Scientist: The target is the type I-F CRISPR-associated endoribonuclease Cas6/Csy4 from Desulfovibrio.

Target sequence: MMPRVYFDIEAVVAVEDTGMSAPVLRGRMLALLHPLFAAKPHTYALAIPAGRQAFCDKGGGMVRIFASDREDLDALAASLAQLPWMRDYARLHYPVTVSEDYGGAWVAFRRYRIPTLKSDRKTGAEAGQLRQRRILGMQKEKMDYFVVNSRSTGQHFTLAVRRESGTPPQAECLPNSYGLCSAHNLFCVPDLP

Starting minibinder: MKRLETKNYRFIFNYAKSSSKAGRKVAKIWLKEVIKLLEKGKTAKLDGKKVTAKELKKLLKEV

Here is the predicted structure of the unmutated complex.
Amino acid sequence: MMPRVYFDIEAVVAVEDTGMSAPVLRGRMLALLHPLFAAKPHTYALAIPAGRQAFCDKGGGMVRIFASDREDLDALAASLAQLPWMRDYARLHYPVTVSEDYGGAWVAFRRYRIPTLKSDRKTGAEAGQLRQRRILGMQKEKMDYFVVNSRSTGQHFTLAVRRESGTPPQAECLPNSYGLCSAHNLFCVPDLP
Amino acid sequence: MKRLETKNYRFIFNYAKSSSKAGRKVAKIWLKEVIKLLEKGKTAKLDGKKVTAKELKKLLKEV
Repeated sequence: MMPRVYFDIEAVVAVEDTGMSAPVLRGRMLALLHPLFAAKPHTYALAIPAGRQAFCDKGGGMVRIFASDREDLDALAASLAQLPWMRDYARLHYPVTVSEDYGGAWVAFRRYRIPTLKSDRKTGAEAGQLRQRRILGMQKEKMDYFVVNSRSTGQHFTLAVRRESGTPPQAECLPNSYGLCSAHNLFCVPDLP
Repeated sequence: MKRLETKNYRFIFNYAKSSSKAGRKVAKIWLKEVIKLLEKGKTAKLDGKKVTAKELKKLLKEV
């Protein structure tokens, strides 16, 4: 895909009524988007609007979805109509075309992995030290994150994303099933407000 | 009622005014899903205001 059009999804549930933080609201949105992204591989790229990284309105989280063509966003919007949470608690913004002359910043959203004790092939104190170093790195960079429920275990997990400045894509972008960069497919989208 | 200034009403209203038939279809899909829920006796708030199936059916006819 190429990031030519986008729309935003905003959680509009009053945070004071639910007690949910912005990362939890963003995690709920991501969990609902993930199956739709997986059904159309490499079609949708996920972003967080510039100036919204660590601070959301009282209404919760904001996510941005890029696609190559307006028809892809329209198809996604039609699918979201069938999701009760999206209809009741989210505001969808009308799609915006990125100017062909866009001269602003470009940004990659890349999963920042925090090893679990199970996923680390090291043992004991070395495993704990690596995990702690990654958590401190996440905190120091004030990375955006999603608090997502695991479907297989019923456990909550954190999906952290790092913002990395870059250049316009020269080849087709291949977002994963979360809409993010992978280790061997780094791509940038426009870093619009 | 005639002014749709709401979080999803603005989205639906903008799609309802789309120059393309495919864009107007998105508005129809969203309206029909909300109307169906209201007719089953559920309540809906669009941008903090309760809405009725009659109000949304009127909008749907304008799409």

Colleague: Every structure and outcome here is a computed prediction, and none is an experimental measurement.

Scientist: What does Y15Q do? Y15, in the binder's first helix, hydrogen bonds to target D74 and rests against target Y94 and P95.

Colleague: This mutant is expected to be a far weaker binder than the starting design. Q15 hydrogen bonds to target R70 and D74 and still meets Y94, but loses P95. New contacts from binder L4 to target D88 and from the binder's G23 backbone to target D74 do not compensate. The ring's broad surface probably matters more than added hydrogen bonds, and Y15 stays.

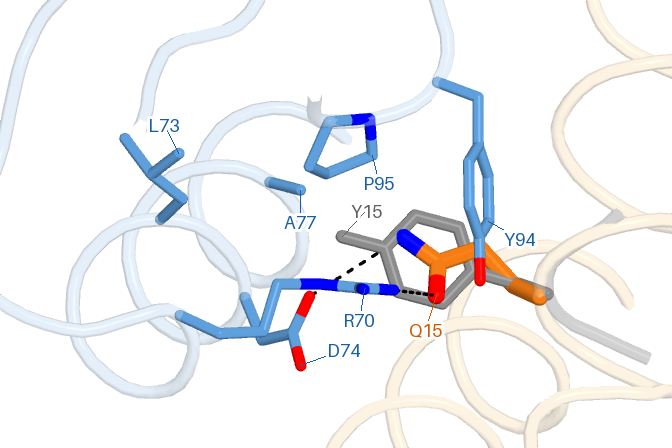
Binder Y15Q beside target R70, D74, Y94 and P95, with the old side chain gray, the new one orange and target residues blue. These views use one predicted model apiece and draw its polar contacts as dashes; the text counts only contacts that most of the models share.

Scientist: In the second helix, binder V26 lies against target D74 and A77. How does V26D fare?

Colleague: A much weaker binder is expected, so valine stays. The mutant has no reliable placement on the target. Aspartate would put a negative charge beside target D74 and bury it against alanine, both plausible penalties.

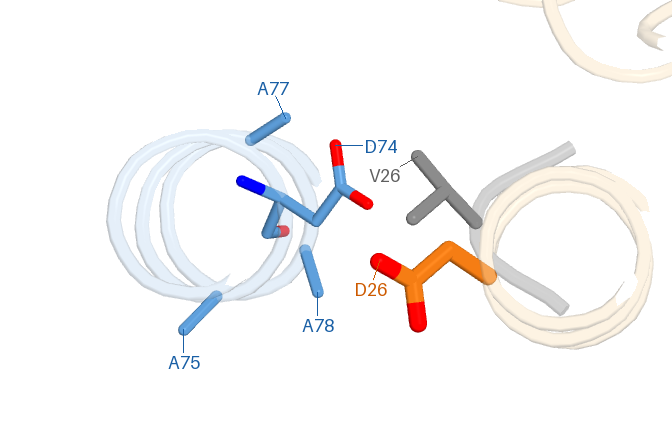
V26D overlaid on the earlier pose, near target D74, A77 and A78.

Scientist: Binder A22, in the same helix, makes no consistent contact. What about A22N?

Colleague: It is expected to be a stronger binder and becomes the best design so far. N22 hydrogen bonds to target E71 and fits against D74, A75 and A78, while binder Y15 gains a hydrogen bond to the backbone of target H93. Asparagine seems to span a gap that alanine cannot, offering its amide to an acidic neighbor.

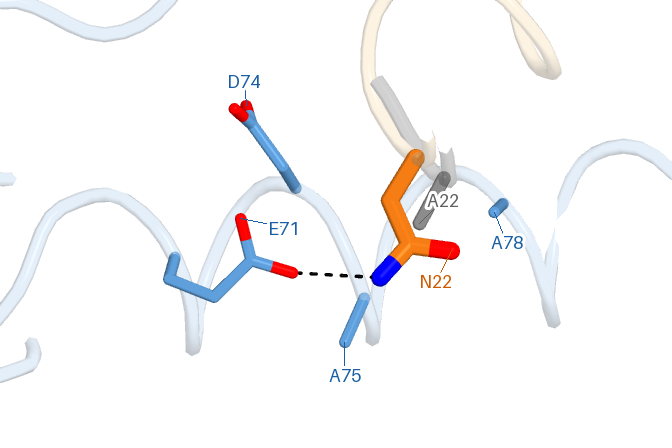
A22N near target E71, D74, A75 and A78, with the old binder overlaid on the new pose.

Scientist: And N14F? Binder N14, in the first helix, touches target Y94.

Colleague: Compared with the A22N design, this is expected to be a far weaker binder, and it is dropped. No dependable complex emerges. A phenyl ring might seem a natural partner for tyrosine, but this spot may lack room for it.

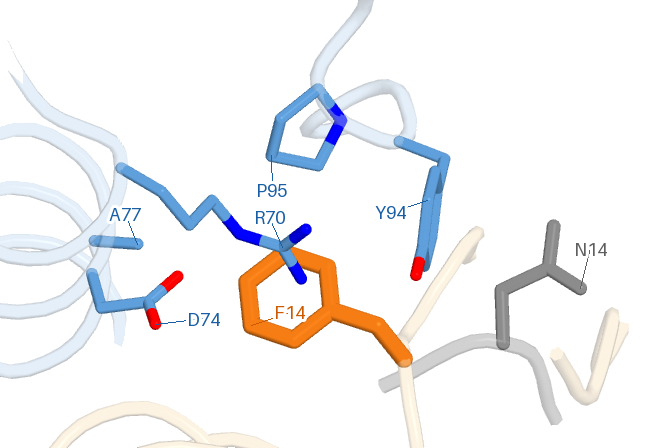
N14F with target R70, D74, Y94 and P95.

Scientist: Binder W30, in the second helix, currently contacts target M86 and R87. What happens with W30Y?

Colleague: The expectation is a stronger binder, so the best design so far now carries both A22N and W30Y. Y30 settles against target A81, R87 and L92. The smaller ring may fit more comfortably between those nonpolar side chains and the arginine's hydrocarbon stem.

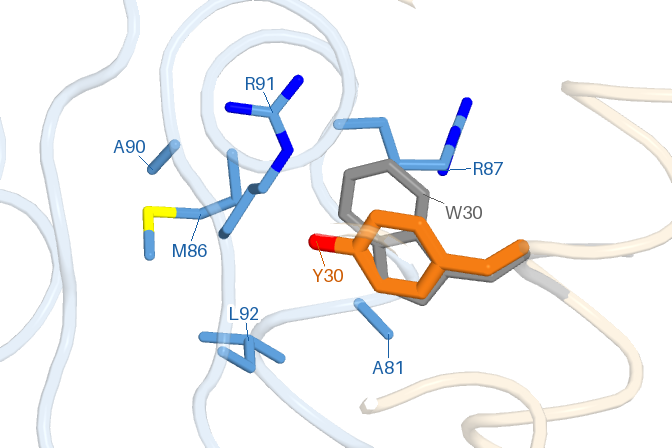
W30Y among target A81, M86, R87 and L92.

Scientist: Suppose N14D, I29K and Y30F come together. Binder N14 touches target Y94, binder I29 in the second helix touches target A81, and binder Y30 has the contacts you just gave.

Colleague: That combination is expected to be a much weaker binder, and none of it is kept. Its position on the target is uncertain. It puts charges at two packing sites and removes a hydroxyl, and any of those changes could be responsible.

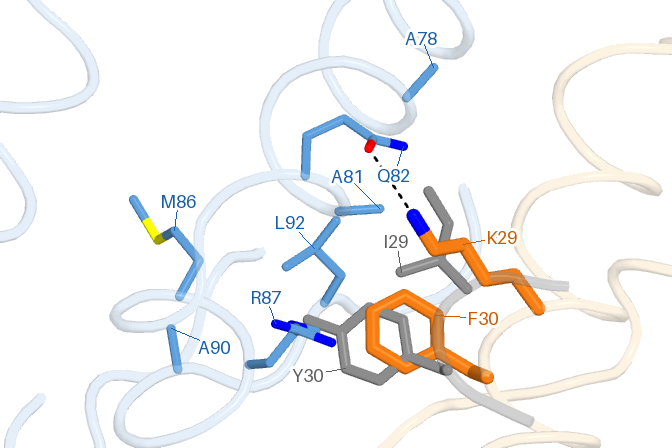
Y30F and I29K near target A81, Q82, R87 and L92.

Scientist: What about Y30D alone, replacing the ring that meets target A81, R87 and L92?

Colleague: A far weaker binder is expected, so Y30 remains. The prediction finds no convincing arrangement. Aspartate is probably too short to fill the space, and its charge would be costly to shield from water.

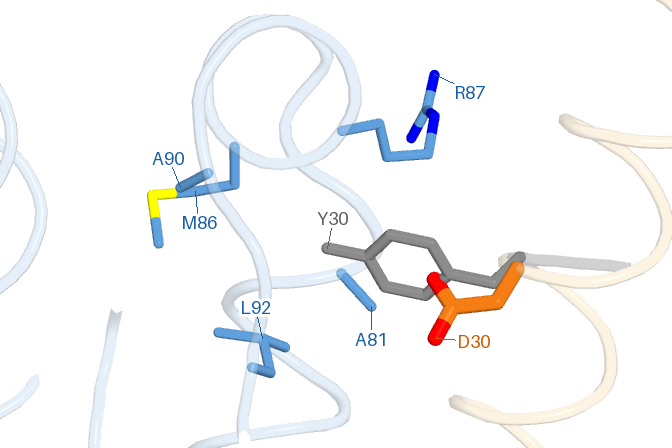
Y30D overlaid on the earlier pose, beside target A81, R87 and L92.

Scientist: And the neutral Y30N, facing those same target residues?

Colleague: It too is expected to be a far weaker binder than the best design so far, again with no trustworthy placement. Negative charge therefore seems an incomplete explanation. Both short, polar replacements give up the tyrosine's reach and packing surface.

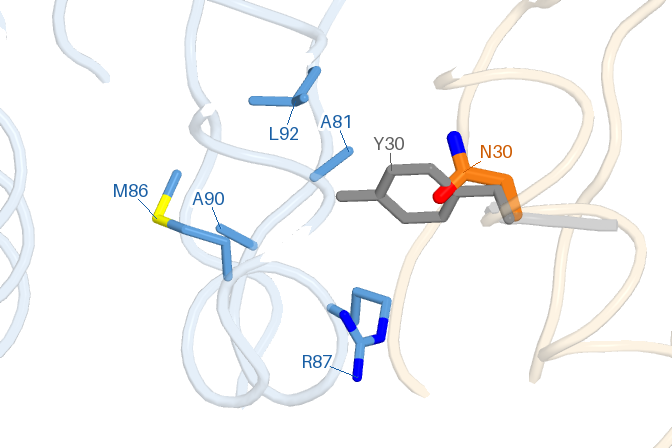
Y30N overlaid on the earlier pose, beside target A81, R87 and L92.

Scientist: How about R3K, K25R and Y30R? Binder R3, in the opening loop, touches target V13 and A14. Binder K25, in the second helix, touches target A78, and binder Y30 still meets target A81, R87 and L92.

Colleague: This mutant is expected to be a weaker binder and is set aside. K3 keeps target V13 and forms a salt bridge with D17. R25 only grazes target A78 and Q82, and binder N22 loses its contact with A78. R30 lies against target A81 and R87 and hydrogen bonds to the backbones of M86 and R87. Its long side chain may partly stand in for the ring, but the decline cannot be assigned to one substitution.

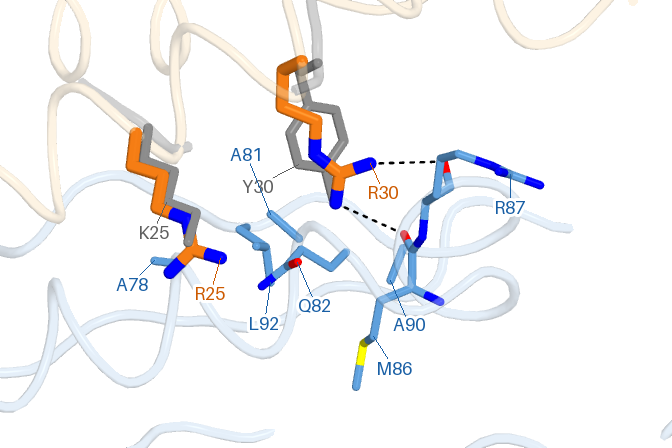
Y30R and K25R with target A78, A81, Q82, M86 and R87.

Scientist: What do K7W, Y9P and K42L do together? Binder K7 and K42 sit in loops without lasting target contacts, while binder Y9, in the first helix, leans on target R91.

Colleague: They are expected to give a stronger binder, and all three join the best design so far. W7 just brushes target R91, and P9 and L42 make no regular contact. Elsewhere, binder K2 packs against target D88, and the backbones of binder K2 and E5 gain hydrogen bonds to target D88 and R91, respectively. Binder F11, Y15 and Y30 lose their respective links to target R91, H93 and L92. Proline might reposition the opening loop, but no substitution is isolated, and their own contacts do not explain the gain.

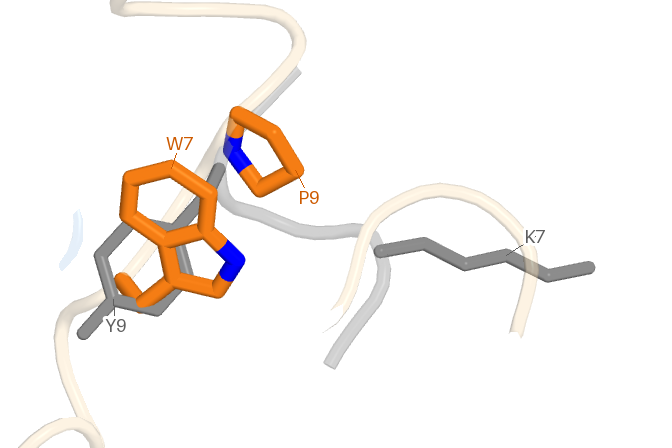
K7W and Y9P, with the old binder overlaid on the new pose and no target residue near enough to draw.

Scientist: Consider T6I, F11Y and N22I. Binder T6, in the opening loop, contacts target V12, R87, Y89 and A90 and hydrogen bonds to the R87 backbone. Binder F11, in the first helix, touches target L92 and H93. Binder N22 bonds to target E71 and touches D74, A75 and A78.

Colleague: A much weaker binder is expected, and the set is discarded. No clear bound structure appears. Isoleucine cannot make the side-chain hydrogen bonds of threonine or asparagine, which is a plausible cause, although the added hydroxyl at binder position 11 could also contribute.

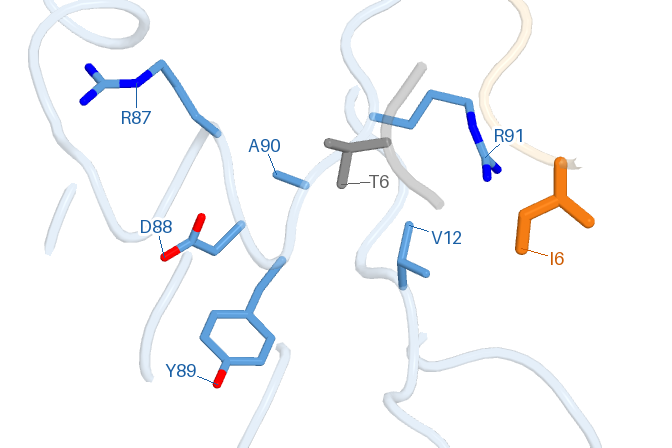
T6I overlaid on the earlier pose, among target V12, R87, Y89 and A90.

Scientist: Binder G23, in the second helix, makes only glancing contact with target D74. What does G23V do?

Colleague: It is expected to make a far weaker binder, so glycine stays. The mutant cannot be placed with confidence. The helix may approach target D74 too closely to accommodate a branched side chain.

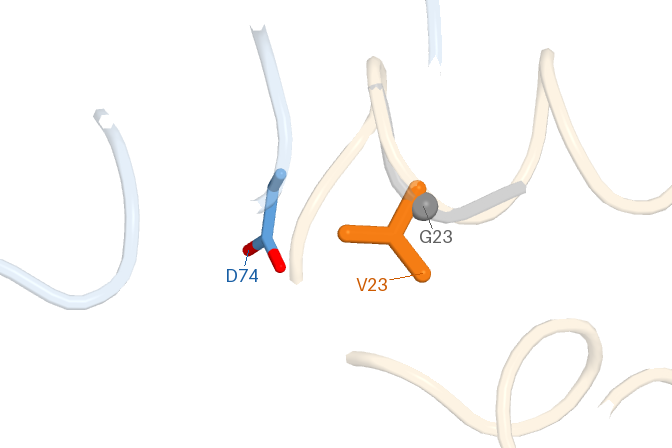
G23V overlaid on the earlier pose, next to target D74.

Scientist: Binder V26 now sits against target A77, A78 and A81. What about V26K?

Colleague: This is expected to be a much weaker binder as well, and V26 is retained. There is no settled pose to inspect. Since both aspartate and lysine fare badly, this alanine patch probably favors a compact, nonpolar partner.

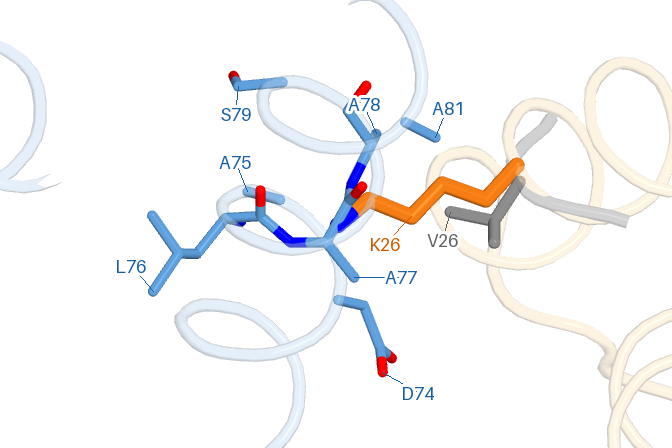
V26K overlaid on the earlier pose, facing target D74, A77, A78 and A81.

Scientist: And K2R? In the opening loop, binder K2 touches target D88 and hydrogen bonds to it through its own backbone.

Colleague: The mutant is expected to be about as strong a binder, so K2 stays. R2 preserves both contacts and adds a salt bridge with target D88 and a hydrogen bond to Y89. Near a chain end, such bonds may do little more than replace interactions with water.

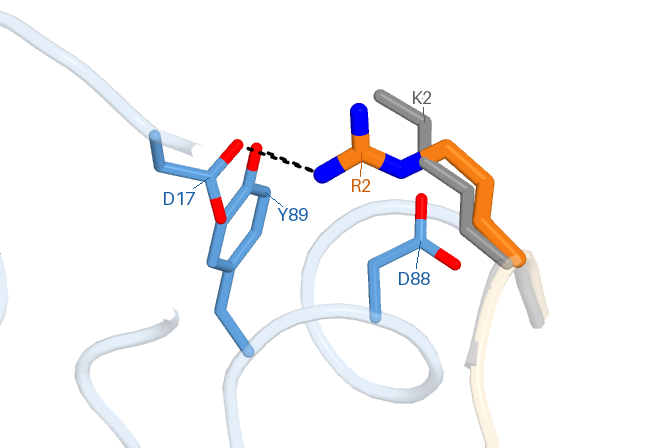
K2R with target D17, D88 and Y89.

Scientist: What follows from R3A, N8D and E33R? Binder R3 has a salt bridge with target D17. Binder N8, in the same loop, touches target R91 and hydrogen bonds to the L92 backbone. Binder E33, in the second helix, rests on target R87.

Colleague: A weaker binder is expected, and the best design so far is unchanged. A3 contacts target V12, Y89 and A90, while binder D8 hardly reaches target R91. R33 keeps target R87 and bonds to the A81 backbone. Binder F11 gains target Y94 and binder K25 gains target A78, but binder K2 and E5 lose their links to target D88 and R91. A loosened loop may be the cost, though which substitution causes it is unclear.

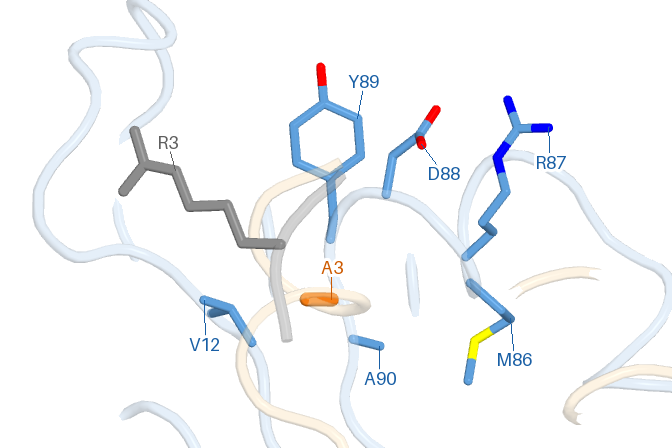
R3A near target V12, D88, Y89 and A90, with the old binder overlaid on the new pose.

Scientist: How do E5Q, F11L and Y30K fare? The backbone of binder E5 bonds to target R91, binder F11 touches target L92 and H93, and binder Y30 now touches target A81 and R87.

Colleague: This mutant is expected to be a comparable binder and is not carried forward. Q5 keeps the backbone bond and adds target V12. L11 covers target L92, H93 and Y94, while binder K30 only skims target A81, M86 and R87. Binder M1 and K2 lose their hold on target D88. Gains and losses may cancel, but in this combination neither aromatic ring appears essential.

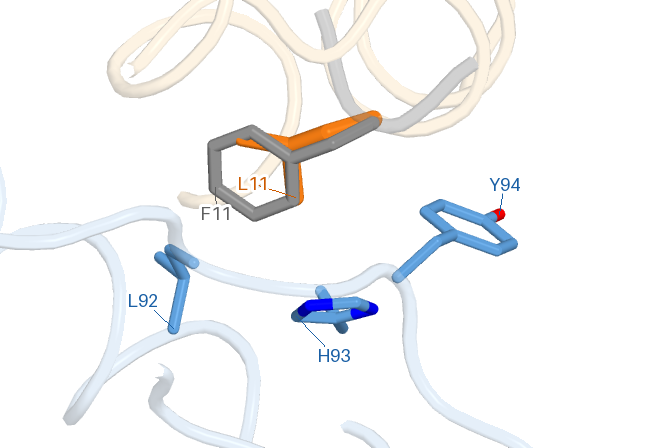
F11L against target L92, H93 and Y94.

Scientist: What about N8Y, at the binder residue that touches target R91 and bonds to the L92 backbone?

Colleague: It is expected to be a far weaker binder, so N8 remains. Y8 makes no persistent contact, and binder M1 and K2 let go of target D88. Binder R3 and Y30 gain packing with target Y89 and L92, respectively, and binder E33 gains a salt bridge with target R87, without making up the difference. The small amide probably anchors the loop in a way the bulky ring cannot.

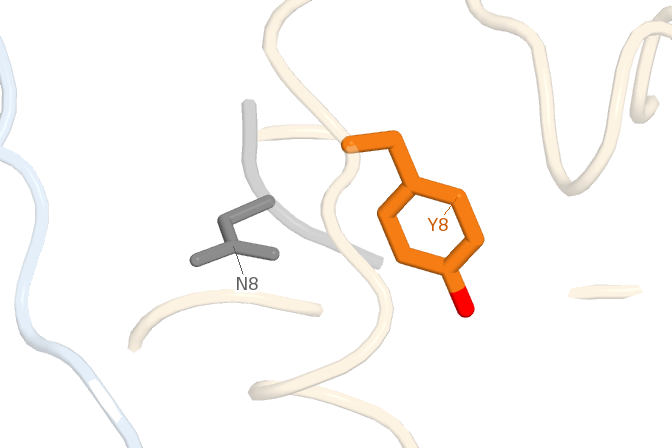
N8Y, with the old binder overlaid on the new pose and no target residue near enough to draw.

Scientist: Which design is best overall?

Colleague: The one carrying K7W, Y9P, A22N, W30Y and K42L, which is expected to be a far stronger binder than the start and has a confidently predicted interface.

Final sequence: MKRLETWNPRFIFNYAKSSSKNGRKVAKIYLKEVIKLLEKGLTAKLDGKKVTAKELKKLLKEV

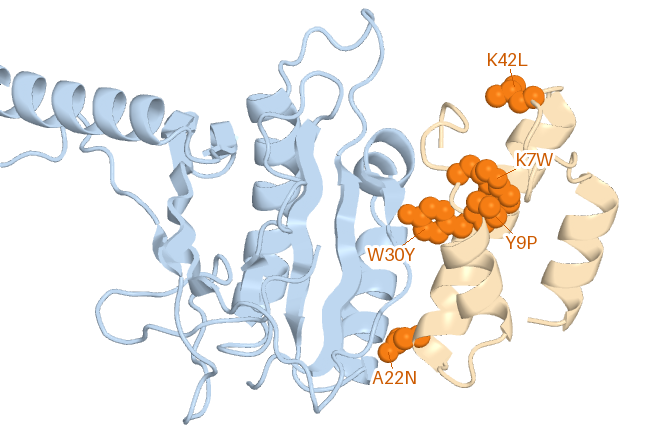
The final complex, with the target pale blue, the binder pale orange and side chains that differ from the start as orange spheres.

Scientist: So what does this target want from a binder?

Colleague: The predictions favor a helix fitted closely against target E71 through A81. On the binder, that means a hydrogen-bonding asparagine at 22, tiny glycine at 23 and compact, nonpolar valine at 26. Tyrosine is favored over tryptophan at binder position 30, against target A81 and R87, though lysine is tolerated in one combination. Around target L92 through P95, they favor the binder's aromatic Y15, small neutral N14 and a hydrophobic residue at 11. The binder's opening loop appears to be held by hydrogen bonds from T6, N8 and its own backbone to target R87 through L92.

They disfavor either charge at binder position 26, short polar residues at 30, glutamine in place of the ring at 15, and added bulk at 8, 14 or 23. Extra polar contacts alone do not assure a predicted gain.